# Side-chain swaps in a nanobody against a bacterial DUF4377 domain-containing protein

Target sequence: MTVHAMPYVLRKIIIADHQVDCVGVAPQSCLLTKPAEQANADWEYRYSGIEGFDFEPNYEYTLLIKNTPISNPPADASSIHSTLIKVIEKQKTKS

Starting nanobody (VHH): QVQLQESGGGLVQAGGSLRLSCAASGSTSSIQQMGWYRQAPGKLRELVAAIDKSGRTYYADSVKGRFTISRDNAKNTVYLQMNSLKAEDTAVYYCNAQRLIGRSPYDYWGQGTQVTVSS

The site combined target strands carrying V20, V23, L32, E44 and Y45 with loops carrying H18, W43, Y47 and D76 to S78. All structures and outcomes described here came from model predictions, and none was measured in an experiment. Residues are numbered sequentially along each chain, without an antibody scheme, and every swap was in the nanobody.

## Trial 1: D52N, Y58K, G102N and P105R

Together, these swaps were predicted to impair binding severely. In the starting CDR2, D52 had rested against target Y47 and Y58 against target V23, V25, A26 and P27. In CDR3, G102 had grazed target W43 and P105 had met target V20. The variant could not be placed reliably. Charges facing nonpolar surfaces may have been costly, but no swap was isolated.

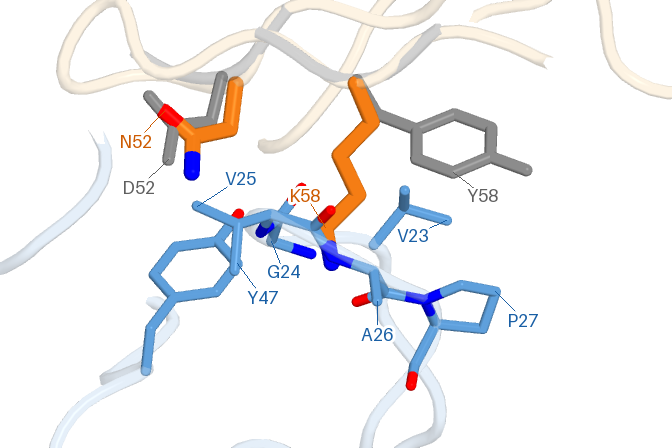
Y58K and D52N, overlaid on the earlier pose near target V23 to P27 and Y47, with old side chains gray, new ones orange and target residues blue. In every panel, a dashed line is a polar contact in that particular model; some don't hold up in repeat predictions, and the text doesn't count them.

## Trial 2: R56N

R56N alone greatly impaired predicted binding. This CDR2 arginine had only brushed target Y47, A77 and S78, yet its replacement left no dependable pose. Such light contacts did not explain the loss.

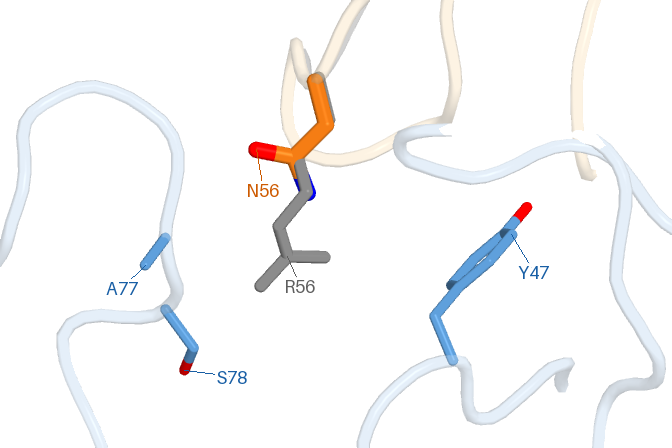
R56N beside target Y47, A77 and S78.

## Trial 3: A50V, D52E, L100I and R103K

These conservative swaps were predicted to impair binding. Nanobody A50 had touched target V23, while L100 had nestled among target L32, W43, E44 and Y45. In CDR3, R103 had formed salt bridges with target D17 and E60. The new pose was uncertain. Valine and isoleucine branch near the backbone and may have fitted poorly, though the cause remained unresolved.

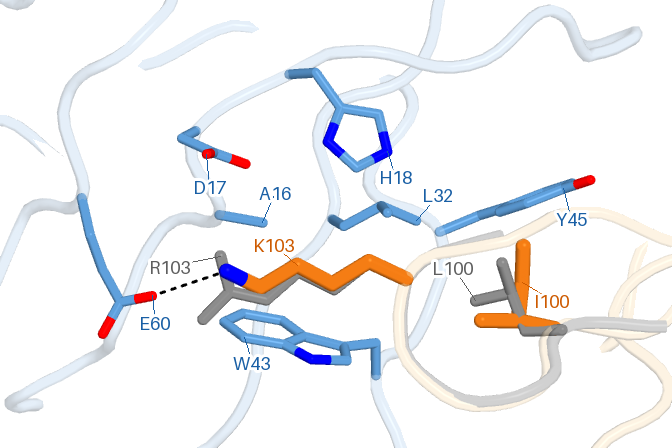
R103K and L100I among target D17, H18, L32, W43, Y45 and E60.

## Trial 4: D52W

Predicted binding was sharply impaired by D52W. The aspartate had lain against target Y47, whereas the tryptophan variant had no reliable placement. Aromatic rings can pair favorably, but this one was probably too bulky for the space.

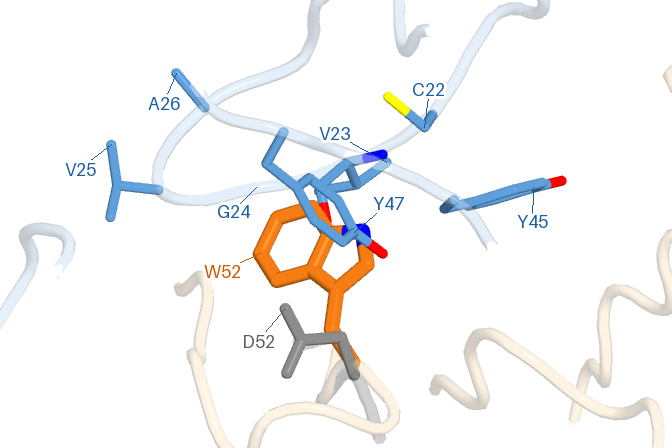
D52W, overlaid on the earlier pose near target V23, Y45 and Y47.

## Trial 5: Q33V

Q33V was predicted to impair binding. The CDR1 glutamine had hydrogen-bonded to the backbone of target V23 and contacted both V23 and Y45. A valine side chain cannot supply that bond, a plausible cause, although its own contacts were uncertain.

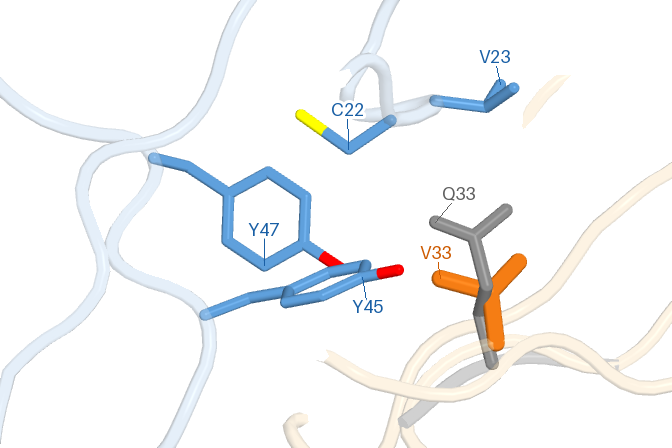
Q33V, superimposed on the earlier pose by target C22, V23, Y45 and Y47.

## Trial 6: T28I, S54D, R56I and Q98L

This combination strongly impaired modelled binding. Nanobody T28 and S54 had lacked steady target contacts, but Q98 in CDR3 had hydrogen-bonded to target Y45, which leucine cannot do. No trustworthy pose emerged. Given trial 2, losing R56 might have been enough.

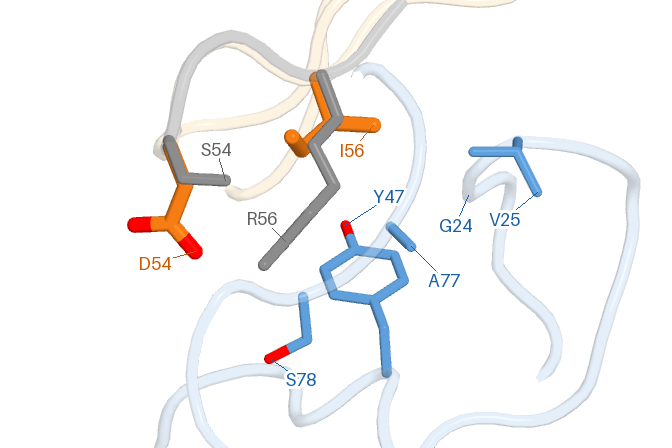
R56I and S54D, overlaid on the earlier pose near target Y47, A77 and S78.

## Trial 7: P105I

Binding was predicted to be impaired by P105I. The proline had sat against target V20, and the variant's pose was unresolved. Since isoleucine is also nonpolar, proline's shape or its restraint on CDR3 probably mattered.

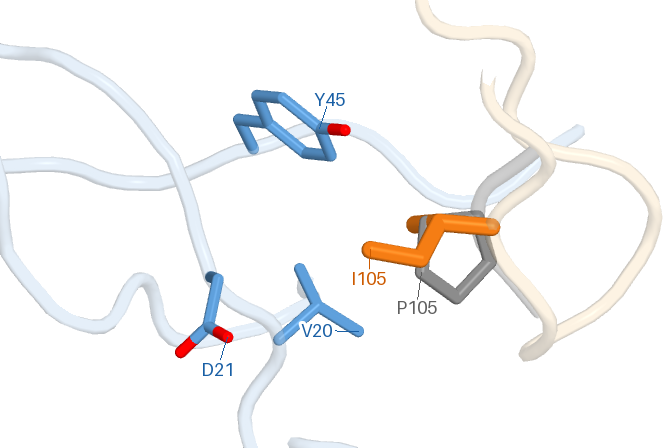
P105I beside target V20, D21 and Y45.

## Trial 8: R56T

R56T was predicted to impair binding greatly. As with asparagine, light contact with target Y47, A77 and S78 gave way to an uncertain pose. Arginine's reach, or its charge near target D76, may have contributed more than those contacts suggested.

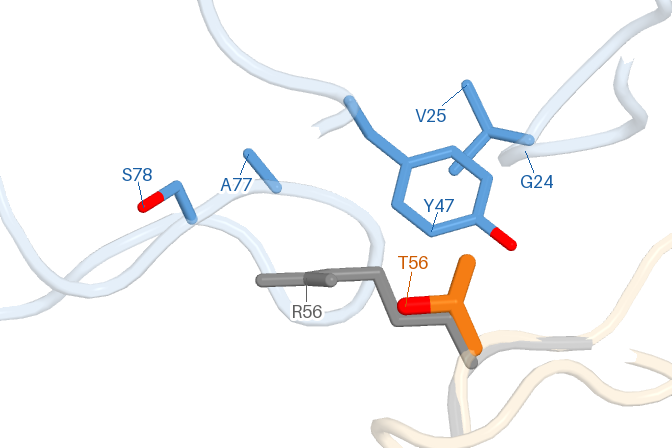
R56T, superimposed on the earlier pose near target Y47, A77 and S78.

## Trial 9: R103K

On its own, R103K was predicted to improve binding, and the variant became the current lead. Lysine kept the backbone hydrogen bond to target H18, the contacts with H18 and W43, and the E60 salt bridge. It lost the bridge to target D17 but reached A16, so its slimmer tip may have fitted better. The loss in trial 3 therefore probably involved the accompanying swaps.

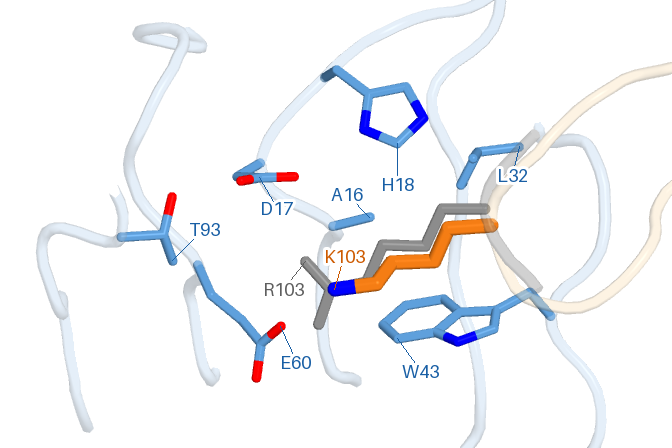
R103K among target A16, D17, H18, W43 and E60.

## Trial 10: D52I

Adding D52I improved predicted binding, and it was carried forward with R103K. Isoleucine still met target Y47, and an uncharged side chain of moderate size plausibly suited that ring better. Nanobody R56 gained contact with target A77, and nanobody Y58 traded target A26 and P27 for G24. The salt bridge from K103 to target E60 disappeared.

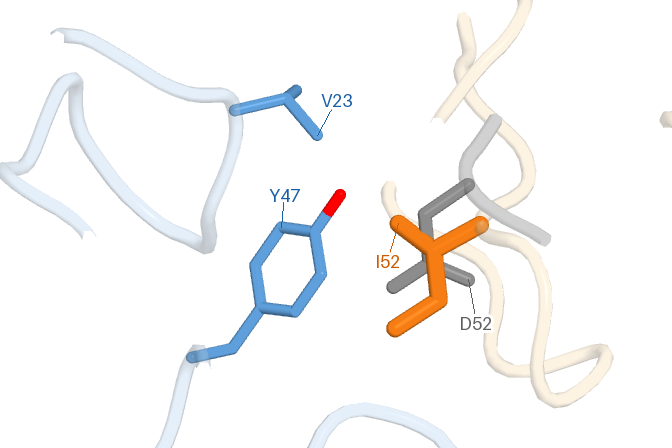
D52I beside target V23 and Y47.

## Trial 11: Q98H

Q98H left predicted binding essentially unchanged and was not kept. Histidine reproduced glutamine's hydrogen bond and packing with target Y45, consistent with an even exchange. Elsewhere, nanobody K103 regained its bridge to target E60, while nanobody Y58 lost contact with target V23.

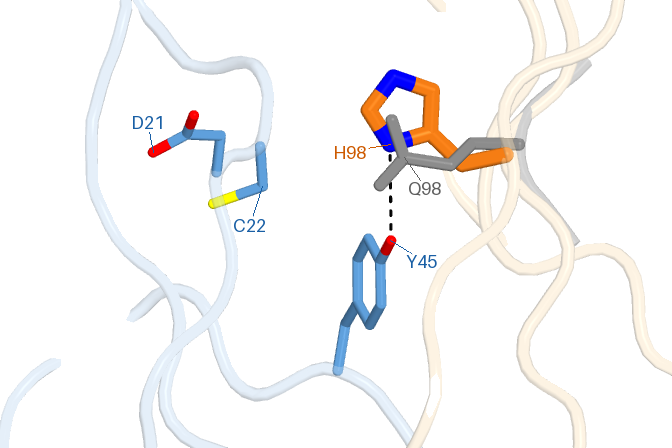
Q98H near target D21, C22 and Y45.

## Trial 12: S30N, I52N, Q98R and K103P

These swaps were jointly predicted to improve binding, and all entered the current lead. In CDR1, where S30 had lacked a steady partner, N30 met target D42 and hydrogen-bonded to the backbone of W43. N52 stayed against target Y47, and R98 exchanged target Y45 for a hydrogen bond to the D21 backbone.

P103 retained the backbone bond to target H18 and the contacts with H18 and W43, giving up A16, L32 and a salt bridge that lysine had by then formed with D17. Nanobody Y58 recovered target A26 and P27, while nanobody Q33 lost contacts with target C22, Y45 and Y47. New backbone bonds or a stiffer CDR3 may have helped, but no single swap could be credited.

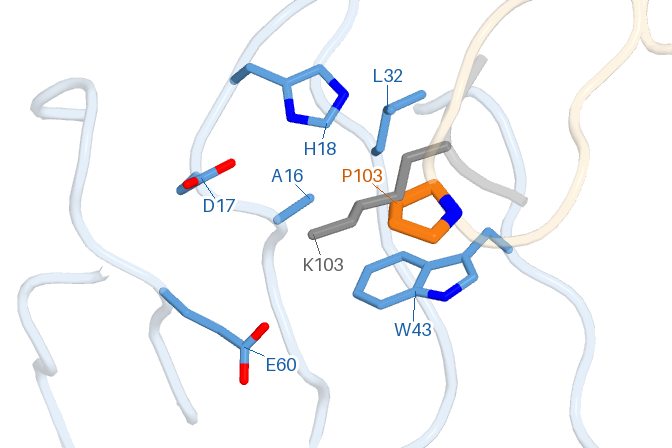
K103P among target A16, D17, H18, L32 and W43.

## Trial 13: P103N

P103N made no appreciable difference to predicted binding, so proline stayed. Asparagine preserved the interactions with target H18 and W43 and added A16, while nanobody Q33 regained a hydrogen bond to target Y47. Proline's rigidity thus appeared dispensable here.

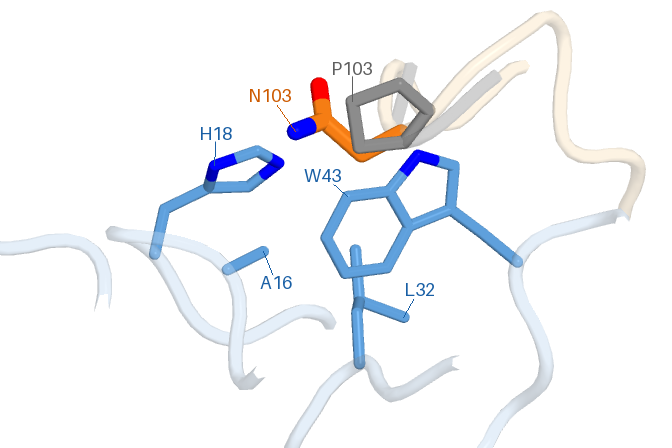
P103N beside target A16, H18 and W43.

## Trial 14: N30R, R98H, L100I and P103R

This set was predicted to impair binding heavily. R30 and R103 formed salt bridges with target D42 and E60, respectively, and H98 bonded to target Y45. However, the hydrogen bonds to the target backbone at W43 and D21 vanished, and I100 kept target L32 and Y45 but lost W43 and E44. The added charge pairs apparently could not offset those losses.

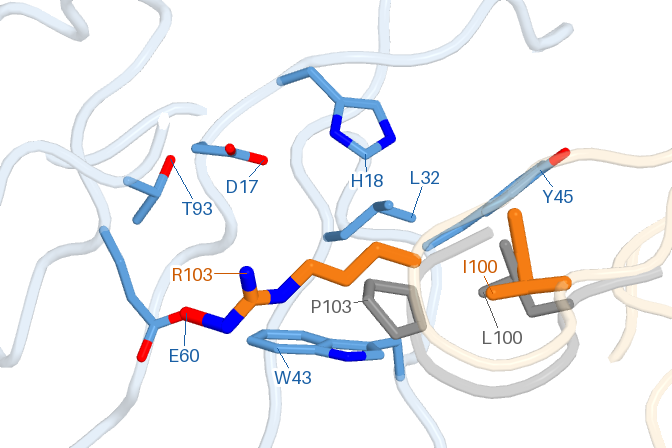
P103R and L100I among target H18, L32, W43, Y45 and E60.

## Trial 15: A50V, N52F, R56H and L100K

Modelled binding was severely impaired by these swaps. In the current lead, R56 had hydrogen-bonded to the backbone of target D76, but the variant had no dependable pose. Possible causes included losing that bond, crowding target V23 and Y47, and burying lysine beside target L32 and W43.

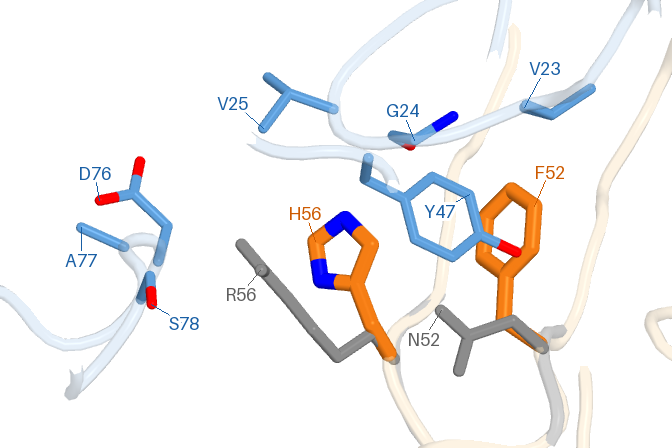
R56H and N52F, overlaid on the earlier pose near target V23, Y47 and D76.

## Trial 16: G102S

G102S was predicted to impair binding sharply. Serine, like glycine, only skimmed target W43, and nanobody R56 gained a hydrogen bond to the backbone of target A77. The contacts did not explain the result. CDR3 may have needed a backbone conformation that glycine adopts more easily.

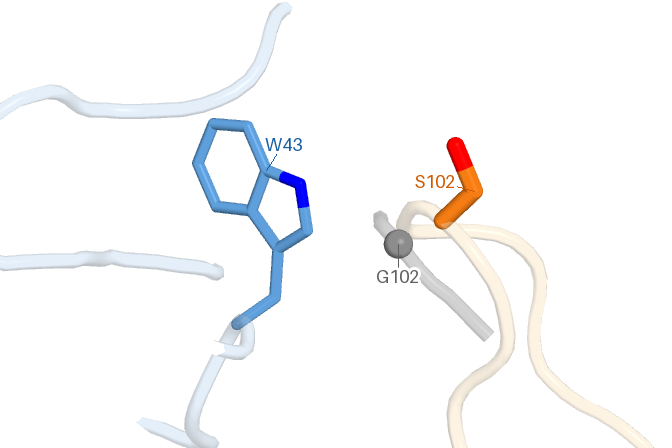
G102S next to target W43.

## Trial 17: Q32E, R56I, R98L and P103N

Combined, these swaps greatly impaired predicted binding. Q32 in CDR1 had lain against target E44 and Y45 and bonded to the Y45 backbone, so glutamate may have been repelled by E44. The nonpolar replacements for R56 and R98 could not offer side-chain hydrogen bonds to target D76 and D21. The pose was uncertain, and these effects could not be separated.

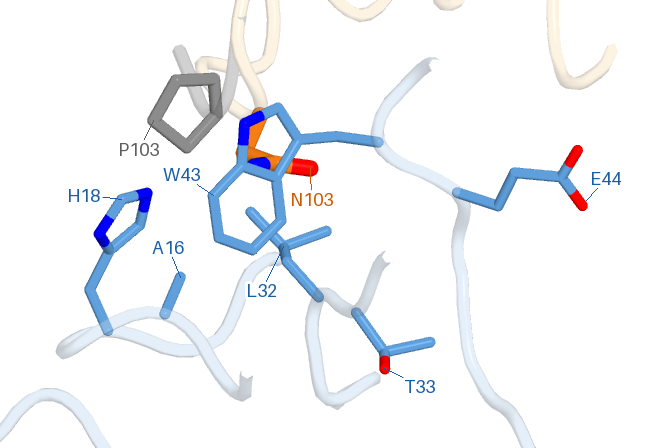
P103N, superimposed on the earlier pose near target A16, H18 and W43.

## Trial 18: N30V, Y58R, R98Y and P103D

This group was predicted to impair binding strongly. It replaced the residues bonded to the target backbone at W43 and D21, removed the ring covering target V23 and V25 to P27, and put an acid near target D17 and E60. Any of these might have contributed, and the variant could not be positioned reliably.

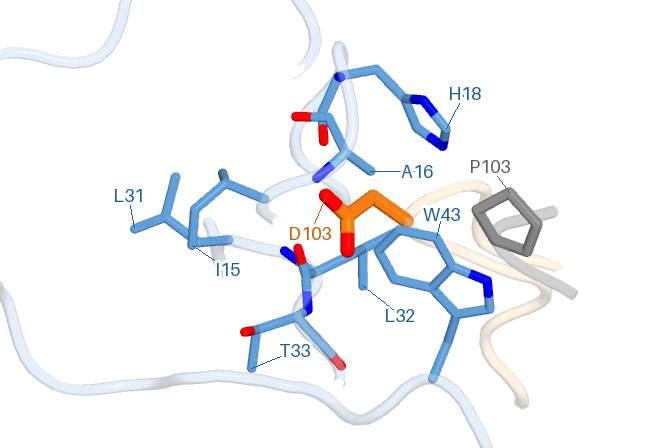
P103D, overlaid on the earlier pose near target A16, H18, L32 and W43.

## The design carrying S30N, D52N, Q98R and R103P

The best design overall came from trial 12. Its predicted binding was far better than that of the starting nanobody, and its interface was modelled with confidence.

Final sequence: QVQLQESGGGLVQAGGSLRLSCAASGSTSNIQQMGWYRQAPGKLRELVAAINKSGRTYYADSVKGRFTISRDNAKNTVYLQMNSLKAEDTAVYYCNARRLIGPSPYDYWGQGTQVTVSS

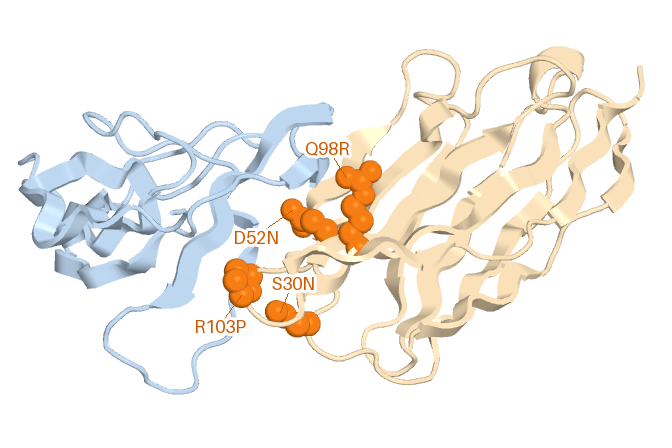
The whole final complex, with the target pale blue, the nanobody pale orange and side chains that differ from the start as orange spheres.

## What this target wants from a binder

The predictions favored close packing supported by hydrogen bonds to the target backbone. Nanobody L47, A50 and the aromatic Y58 gathered around target V23, L100 lay against target L32 and W43 to Y45, and P105 covered target V20. The polar nanobody residues N30, Q32, Q33, R56 and R98 bonded to the backbone of target W43, Y45, V23, D76 and D21, respectively.

Single swaps supported keeping nanobody Q33, R56, G102 and P105, whereas evidence for Y58 and L100 came only from combinations. Position 52 did best with a modest, uncharged side chain, either isoleucine or, alongside other swaps, asparagine. Position 103 accepted lysine, proline or asparagine, each keeping the backbone bond to target H18. The predictions argued against tryptophan at 52, shorter neutral residues at 56, even a small side chain at 102, and, more tentatively, trading backbone bonds and packing for salt bridges.